The target is an HNH endonuclease from Cyanobacteriota.

Target sequence: MTDETRQEIAKILEKELSLRKVIPARRKGQGFQSFSEFKRTIGSAGTGYAWHHIVGQTTSNLQKFGAPAIHHTGNIVKLEHGKNTIHQEITNFYNSIQPDLTGSDRMTVRQWVGTQSFEEQQDFGIRVIKVIGGTV

Starting binder sequence: MSKDEENYKLALQIADEILEELEEEAERRGKKGDFAYYFTKKGQNELADLADKVVKKRLGDNPDMEEILEKVLQKIYDILLKLLNK

In silico complex, binder last:
Amino acid sequence: MTDETRQEIAKILEKELSLRKVIPARRKGQGFQSFSEFKRTIGSAGTGYAWHHIVGQTTSNLQKFGAPAIHHTGNIVKLEHGKNTIHQEITNFYNSIQPDLTGSDRMTVRQWVGTQSFEEQQDFGIRVIKVIGGTV
Amino acid sequence: MSKDEENYKLALQIADEILEELEEEAERRGKKGDFAYYFTKKGQNELADLADKVVKKRLGDNPDMEEILEKVLQKIYDILLKLLNK
């Protein structure tokens, strides 16, 4: 993905959010006290895949929402594993500066979304996965 | 200490090591203080490759390697952003 393509993705996401009328409720599932407990119970993502948190497992999110909300089957999906994969492109997008989306040239997408509610972060995270080409 | 806390502390140590290495490389290239580079696709890929190498060297076959790598990159970008905004 080029820097220009990431800017286009940011504009698409901004437009989708500006038209959004309803924020979905939290996805159903089972929560765990740690990611290690999740992996012991649910298993590995399997060869060629990795587990990806829709609402990120940042320190702030763990403090605000608790581990069971973050390490939750409704908040974790399988994504293709490795270099130049959808997972890497999503990670790079979250670490980029996208003023067309956030309104700021002084924060990353990750910092910007991290100030929002769980449901808003979930909705945004699902949109990012879909736009970049992942399955939710 | 919980496993999540141990992994976070380890990620902080590794992030510091990588930032020191980035500073040394930038100085060798005469590009000291060029933090914006690491927000471009090329710079992000270079940093991810370096972080992957450092994490793999320190952790080997640790089952939490991918989680720790994610936390390392998050911390590095938090610091790089602060330096860029200075």
């Amino acid at each position: 993905m080029t820097d220009e393509t990431r800017q286009e993705i940011a504009k698409i996401l901004e437009k989708e959010l500006s038209l959004r009328k309803v924020i979905p409720a939290r996805r159903k599932g089972q929560g765990f006290q740690s990611f290690s407990e999740f992996k012991r119970t649910i298993g590995s993502a399997g060869t060629g895949y990795a587990w990806h948190h829709i609402v990120g497992q940042t320190t702030s999110n763990l403090q605000k929402f608790g581990a069971p909300a973050i390490h939750h089957t409704g908040n974790i999906v399988k994504l293709e594993h490795g270099k130049n994969t959808i997972h890497q492109e999503i990670t790079n997008f979250y670490n980029s500066i996208q003023p067309d989306l956030t309104g700021s040239d002084r924060m990353t997408v990750r910092q910007w979304v991290g100030t929002q509610s769980f449901e808003e972060q979930q909705d945004f995270g699902i949109r990012v996965i879909k736009v970049i080409g992942g399955t939710v | 200490m919980s496993k999540d806390e141990e992994n976070y502390k380890l990620a902080l140590q590794i992030a510091d090591e990588i930032l020191e290495e980035l500073e040394e490389e930038a100085e060798r290239r005469g590009k000291k203080g060029d933090f914006a580079y690491y927000f471009t696709k090329k710079g992000q890929n270079e940093l991810a490759d370096l972080a992957d190498k450092v994490v793999k060297k320190r952790l080997g076959d640790n089952p939490d390697m991918e989680e720790i790598l994610e936390k390392v990159l998050q911390k590095i970008y938090d610091i790089l952003l602060k330096l860029l905004n200075k």

All structures and binding outcomes here are computational predictions, and none has been measured.

Can a mutant with Phe39Leu, Gln44His and Gln74Tyr out-bind its parent, the best design so far? In the starting binder, Phe39 touches target Ile97 and hydrogen-bonds through its backbone to Arg6, Gln44 hydrogen-bonds to target Arg6 and the Asn92 backbone, and Gln74 rests against target Arg110. No, predicted binding falls far short. No reliable complex emerges, and the blame cannot be assigned to any one substitution.

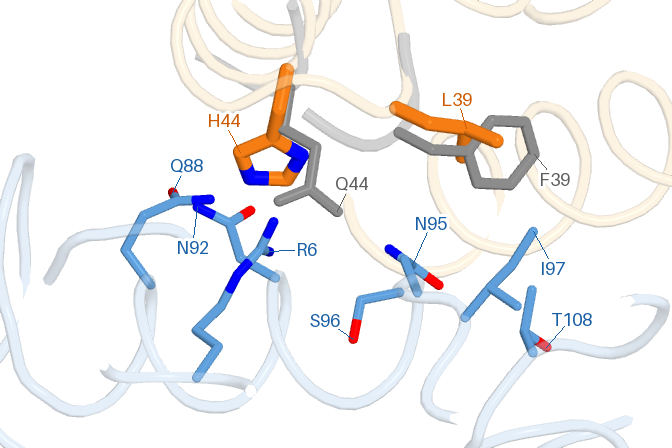
Gln44His and Phe39Leu are overlaid on the parent's pose near target Arg6, Asn92 and Ile97, with old side chains gray, new ones orange and target residues blue. Here and below, any dashes link polar atoms that lie close in one sampled model; the text goes by what most predictions agree on, which may be fewer bonds.

How does Lys71Phe affect affinity? Lys71, in the binder's fourth helix, hydrogen-bonds to the backbone of target Gln57. Predicted affinity increases, and this mutant becomes the parent. Phe71 lies against Gln57, suggesting that a broad ring suits this target loop better than a hydrogen bond from a flexible lysine.

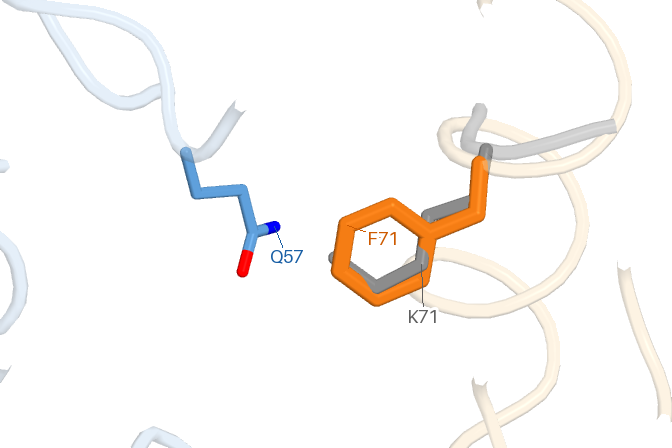
Lys71Phe is shown beside target Gln57.

Is Gln44Leu likely to gain or lose affinity? From the third helix, Gln44 bridges target Arg6 and Asn92 with hydrogen bonds. It is predicted to lose a great deal. The mutant has no dependable bound pose, probably because leucine, though similar in size, cannot hydrogen-bond through its side chain.

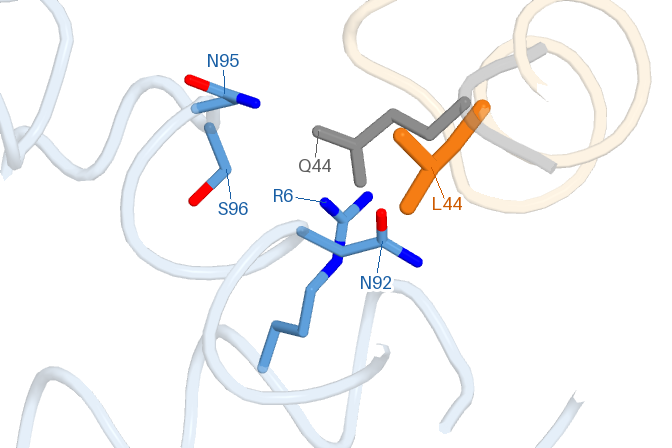
Gln44Leu is overlaid on the parent's pose near target Arg6 and Asn92.

Will Glu70Leu let the binder engage the target more strongly? Glu70, in the fourth helix, touches and hydrogen-bonds to target Gln57. No, the modelled binding is much weaker. With no trustworthy pose to inspect, one can only infer that this position prefers a polar or acidic group to a hydrocarbon.

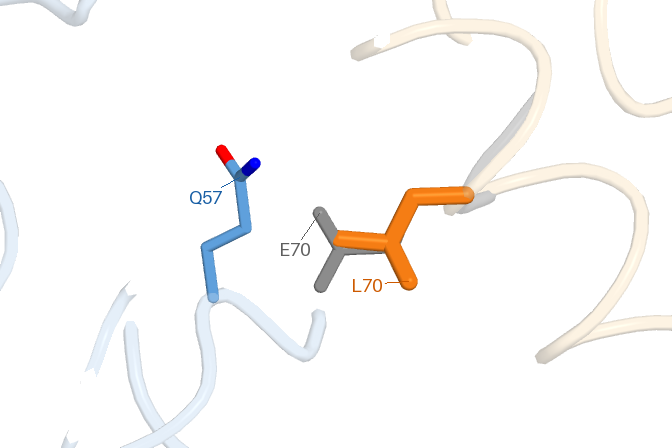
Glu70Leu is overlaid on the parent's pose beside target Gln57.

What happens to binding with Gln44Tyr? The parent's glutamine links target Arg6 to the Asn92 backbone. Predicted binding gets much weaker. Tyr44 instead meets target Asn95 and Ser96, hydrogen-bonding to the Asn95 backbone, while binder Glu70 and Asn85 lose hydrogen bonds to target Gln57 and Arg106. Like leucine, tyrosine seems unable to replace the amide's bridge.

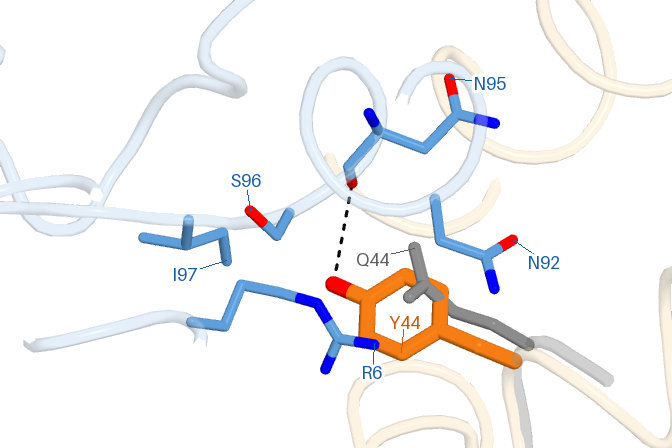
Gln44Tyr is shown among target Arg6, Asn92, Asn95 and Ser96.

Do Glu66Gln, Glu70Met and Leu81His together hurt or help? Along the fourth helix, Glu66 touches target Ala50, Glu70 hydrogen-bonds to target Gln57, and Leu81 nestles against target Ile97, Arg106 and Met107. They hurt predicted binding badly, and no convincing complex forms. Removing acidic groups and making a hydrophobic contact more polar could each contribute.

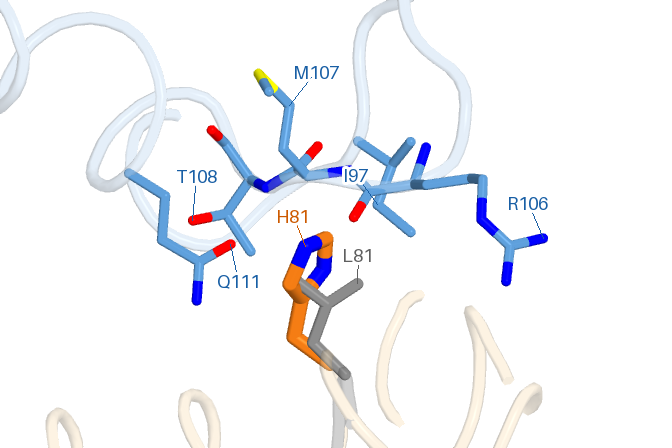
Leu81His is overlaid on the parent's pose near target Ile97, Arg106 and Met107.

Can Glu66Gln alone out-bind the parent? Glu66 sits against Ala50, on a target strand. No, it falls far short in the prediction and yields no reliable pose. Glutamine keeps nearly the same shape, so the negative charge probably matters, although contact with an alanine does not explain why.

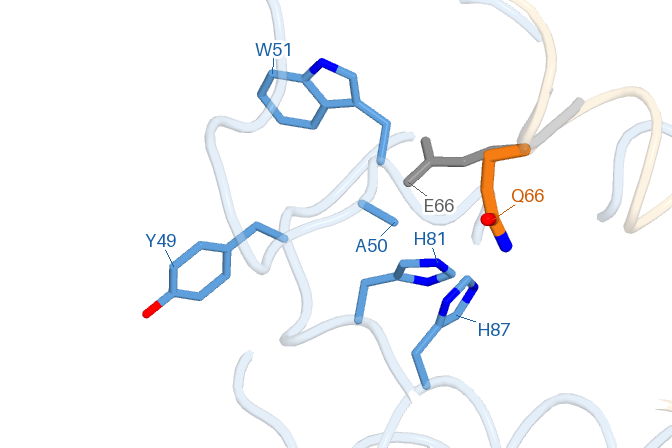
Glu66Gln is overlaid on the parent's pose near target Tyr49, Ala50 and His81.

What is the effect of Leu81Tyr on affinity? Leu81 fits against target Ile97, Arg106 and Met107. Computed affinity drops sharply. Tyr81 hydrogen-bonds to the target's Arg106 backbone and reaches Gln111, but leaves Ile97. Binder Asp4 gains a hydrogen bond, while binder Asn45 and Asn85 lose bonds to the target. The ring may be too large to sit where leucine does.

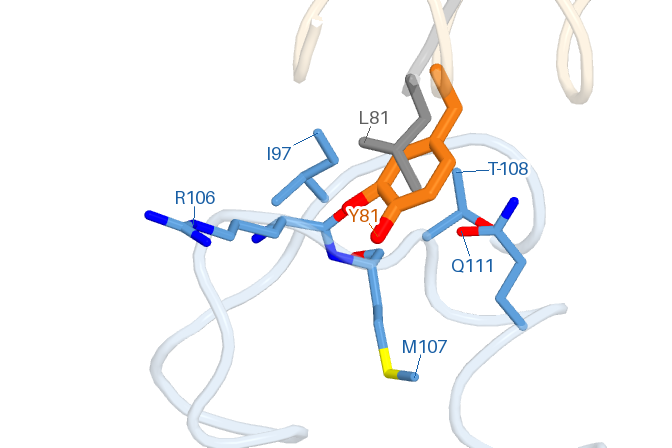
Leu81Tyr is shown with target Ile97, Arg106, Met107 and Gln111.

Should Thr40Val gain or lose affinity? Thr40, in a binder loop, only grazes target Asp3 and Arg6. It is expected to lose heavily. Val40 takes up contact with target Ile97, but binder Phe39 loses that contact, Gln44 loses its bond to the target's Asn92 backbone, and Leu81 shifts from target Arg106 to Thr108. Replacing a hydroxyl with a methyl apparently unsettles the neighboring contacts.

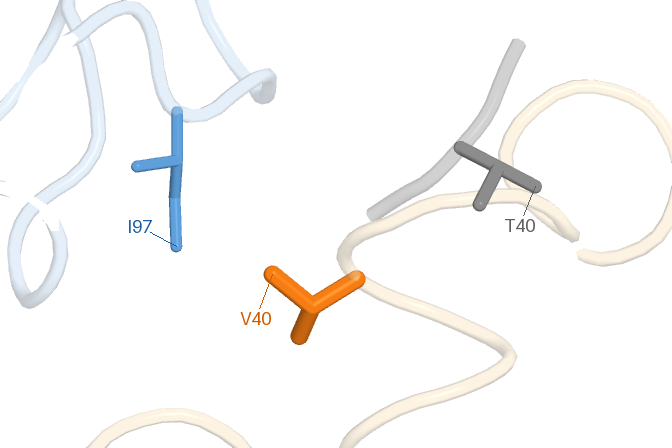
Thr40Val is shown beside target Ile97, with the parent laid onto the mutant's pose.

Will Tyr77Asp make the binder hold the target more tightly? Tyr77, in the fourth helix, leans on target Asn95. No, its predicted hold is far weaker, and the pose is uncertain. A short, charged aspartate probably cannot supply the surface that the ring presents.

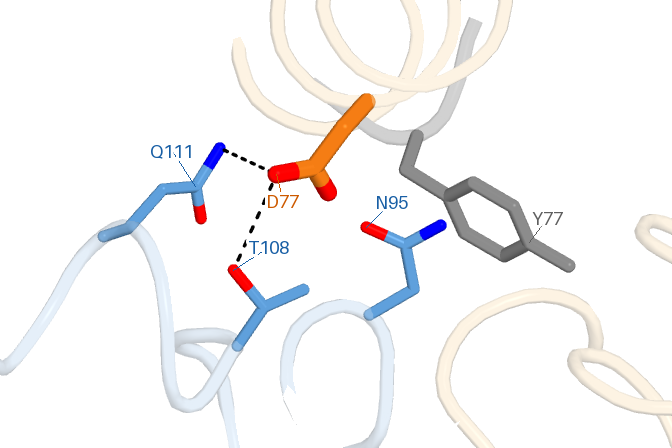
Tyr77Asp is shown near target Asn95, Thr108 and Gln111.

What happens if Phe39Met, Lys41Glu and Asp78Phe are combined? Phe39 contacts target Arg6 and Ile97, Lys41 lies along target Met1 to Asp3 and hydrogen-bonds to the Met1 backbone, and Asp78 hydrogen-bonds to target Gln111. Modelled binding weakens greatly. Met39 and Phe78 only brush the target, while Glu41 loses the Met1 bond and brings negative charge close to target Asp3. Repulsion is plausible, but its share of the loss is unknown.

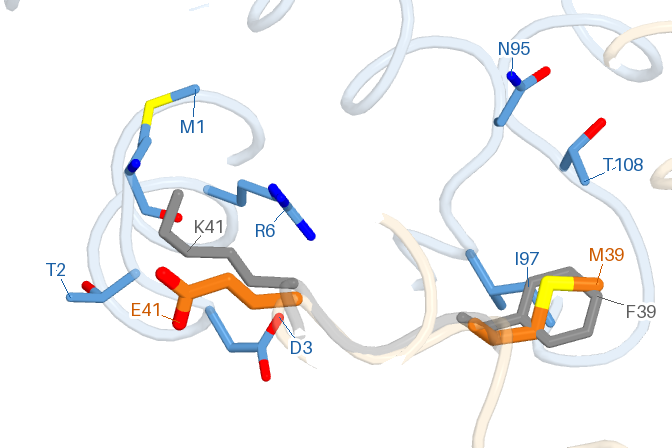
Lys41Glu and Phe39Met are shown with target Met1, Asp3, Arg6 and Ile97.

Does Asp78Phe by itself hurt or help? Asp78, in the fourth helix, hydrogen-bonds to target Gln111. It hurts predicted binding severely, leaving no credible pose. A bulky nonpolar ring seems a poor replacement for a small acid facing an amide.

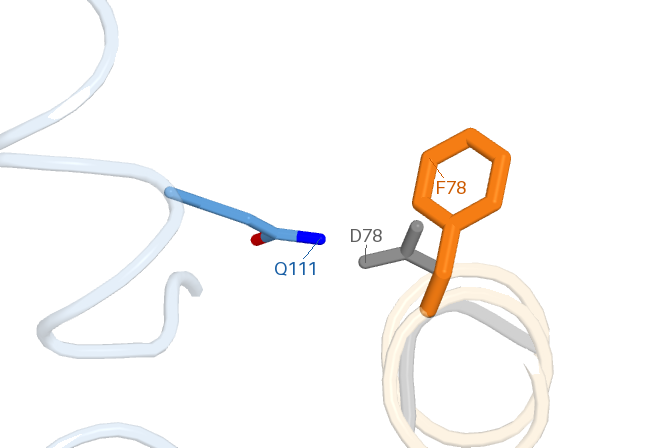
Asp78Phe is overlaid on the parent's pose beside target Gln111.

Can a mutant carrying Gln44Tyr, Glu67Arg and Leu81Val out-bind the parent? Gln44 bridges target Arg6 and Asn92, Glu67 touches target Phe35, and Leu81 meets target Ile97, Arg106 and Met107. No, it is predicted to fall far short, with no dependable complex. Gln44Tyr is already costly alone, so this says little about the charge reversal or the smaller valine.

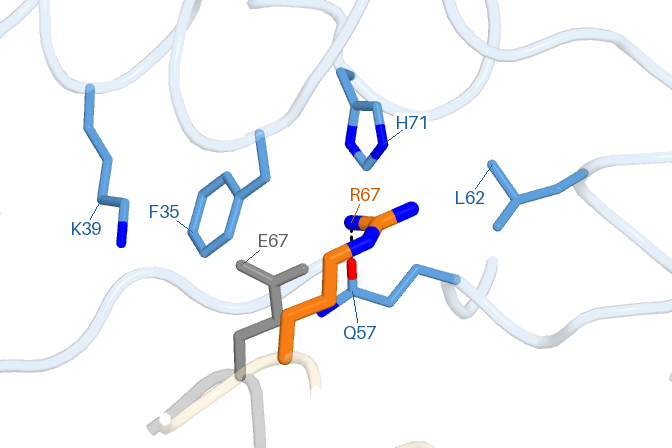
Glu67Arg is shown near target Phe35, Lys39 and Gln57.

How does affinity respond to Tyr77Gln? The parent's ring lies against target Asn95. Predicted affinity decreases. Gln77 keeps that contact and adds a hydrogen bond to Asn95, and binder Asp4 bonds to the target's Ser36 backbone, but binder Asn45 and Glu70 lose their bonds to target Asn92 and Gln57. Glutamine costs less than aspartate, yet both results suggest that the ring's surface matters.

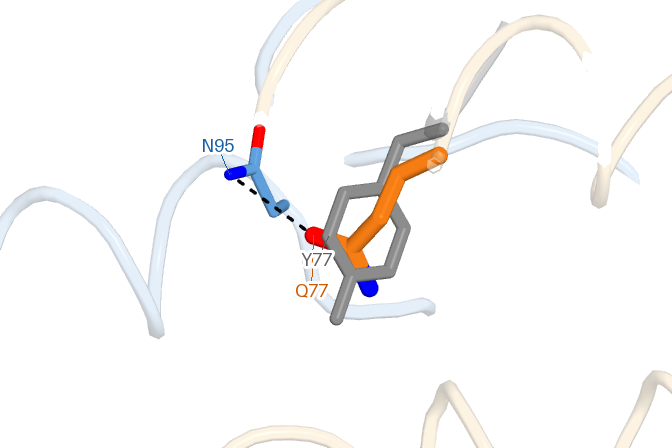
Tyr77Gln is shown beside target Asn95.

Is Lys41Arg likely to raise or lower affinity? Lys41, in the third helix, touches target Met1 and Thr2, hydrogen-bonding to the Met1 backbone and, through its own backbone, to Asp3. It is predicted to raise it, and the mutant becomes the parent. Arg41 keeps those bonds and adds a salt bridge to target Glu89, while binder Gln44 gains a bond to the target's Asn95 backbone. Arginine's longer reach and broader charged tip probably let it serve both Met1 and Glu89.

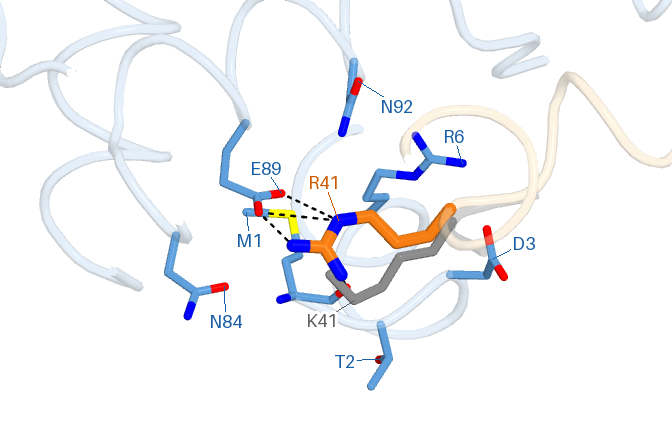
Lys41Arg is shown with target Met1, Asp3 and Glu89.

Will Lys3Glu, Ala48Asn and Glu70Asp together let the binder engage more strongly? Lys3, in the first helix, and Ala48, in the third, have no lasting target contacts, while Glu70 hydrogen-bonds to target Gln57. Yes, the modelled binding is stronger, and this mutant is the new parent. Glu3 hydrogen-bonds to target Ser36 and forms a salt bridge with Arg40, and neighboring Asp4 engages the target's Phe35 and Ser36 backbone. Asn48 hydrogen-bonds to target Asn92 as binder Asn45 lets go of it, and binder Gln44 and Pro63 lose bonds to target Asn95 and Lys39. Asp70 leaves Gln57 and only skims target His87 and Thr91, so the Gln57 bond appears dispensable here. The new polar contacts may outweigh the losses, but no single substitution can be credited.

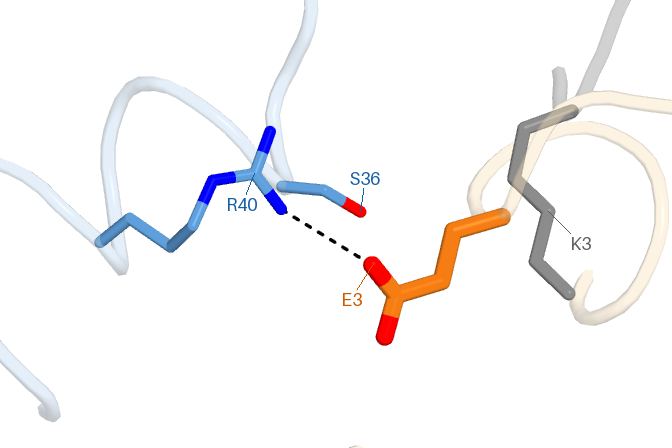
Lys3Glu is shown with target Ser36 and Arg40.

What does Leu81Ile do to binding? Leu81 still rests on target Ile97, Arg106 and Met107. Predicted binding is roughly unchanged, so the parent keeps its leucine. Ile81 retains these contacts and adds target Thr108, while binder Asn85 loses a backbone hydrogen bond to target Arg106. The site seems to accept either aliphatic side chain of this size.

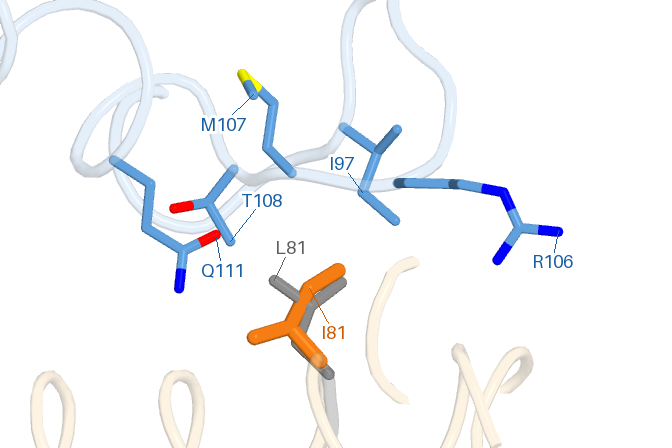
Leu81Ile is shown with target Ile97, Arg106, Met107 and Thr108.

The best design overall carries Lys3Glu, Lys41Arg, Ala48Asn, Glu70Asp and Lys71Phe. It has a confidently modelled interface and is predicted to bind far better than the starting binder.

Final binder sequence: MSEDEENYKLALQIADEILEELEEEAERRGKKGDFAYYFTRKGQNELNDLADKVVKKRLGDNPDMEEILDFVLQKIYDILLKLLNK

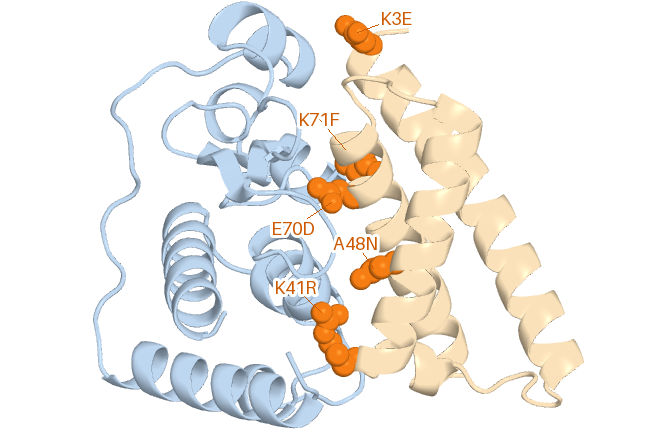
The final complex shows the target in pale blue and the binder in pale orange, with side chains that differ from the start as orange spheres.

The predictions favor a largely polar interface with a few well-fitted hydrophobic contacts. On the binder's third helix, they favor arginine at 41 for target Met1 and Glu89, and glutamine at 44 between target Arg6 and Asn92. On the fourth, they favor aromatic rings at 71 and 77, against target Gln57 and Asn95, and leucine or isoleucine at 81, against target Ile97, Arg106 and Met107. Acids are preferred at binder positions 66, 70 and 78, although the final contacts do not fully explain why. Glu3, facing target Ser36 and Arg40, and Asn48, facing target Asn92, are supported only as a set with Asp70. Binder Phe39 on target Ile97, and salt bridges from binder Asp49 to target Lys83 and from binder Asp64 and Glu67 to target Lys39, also contribute contacts but are not tested singly.

The predictions argue against replacing the binder's polar residues at 40, 44, 70 or 78 with hydrophobic ones, neutralizing Glu66, removing the ring at 77 or putting tyrosine at 81. A new hydrogen bond is not enough for this target when it comes at the expense of the surrounding fit.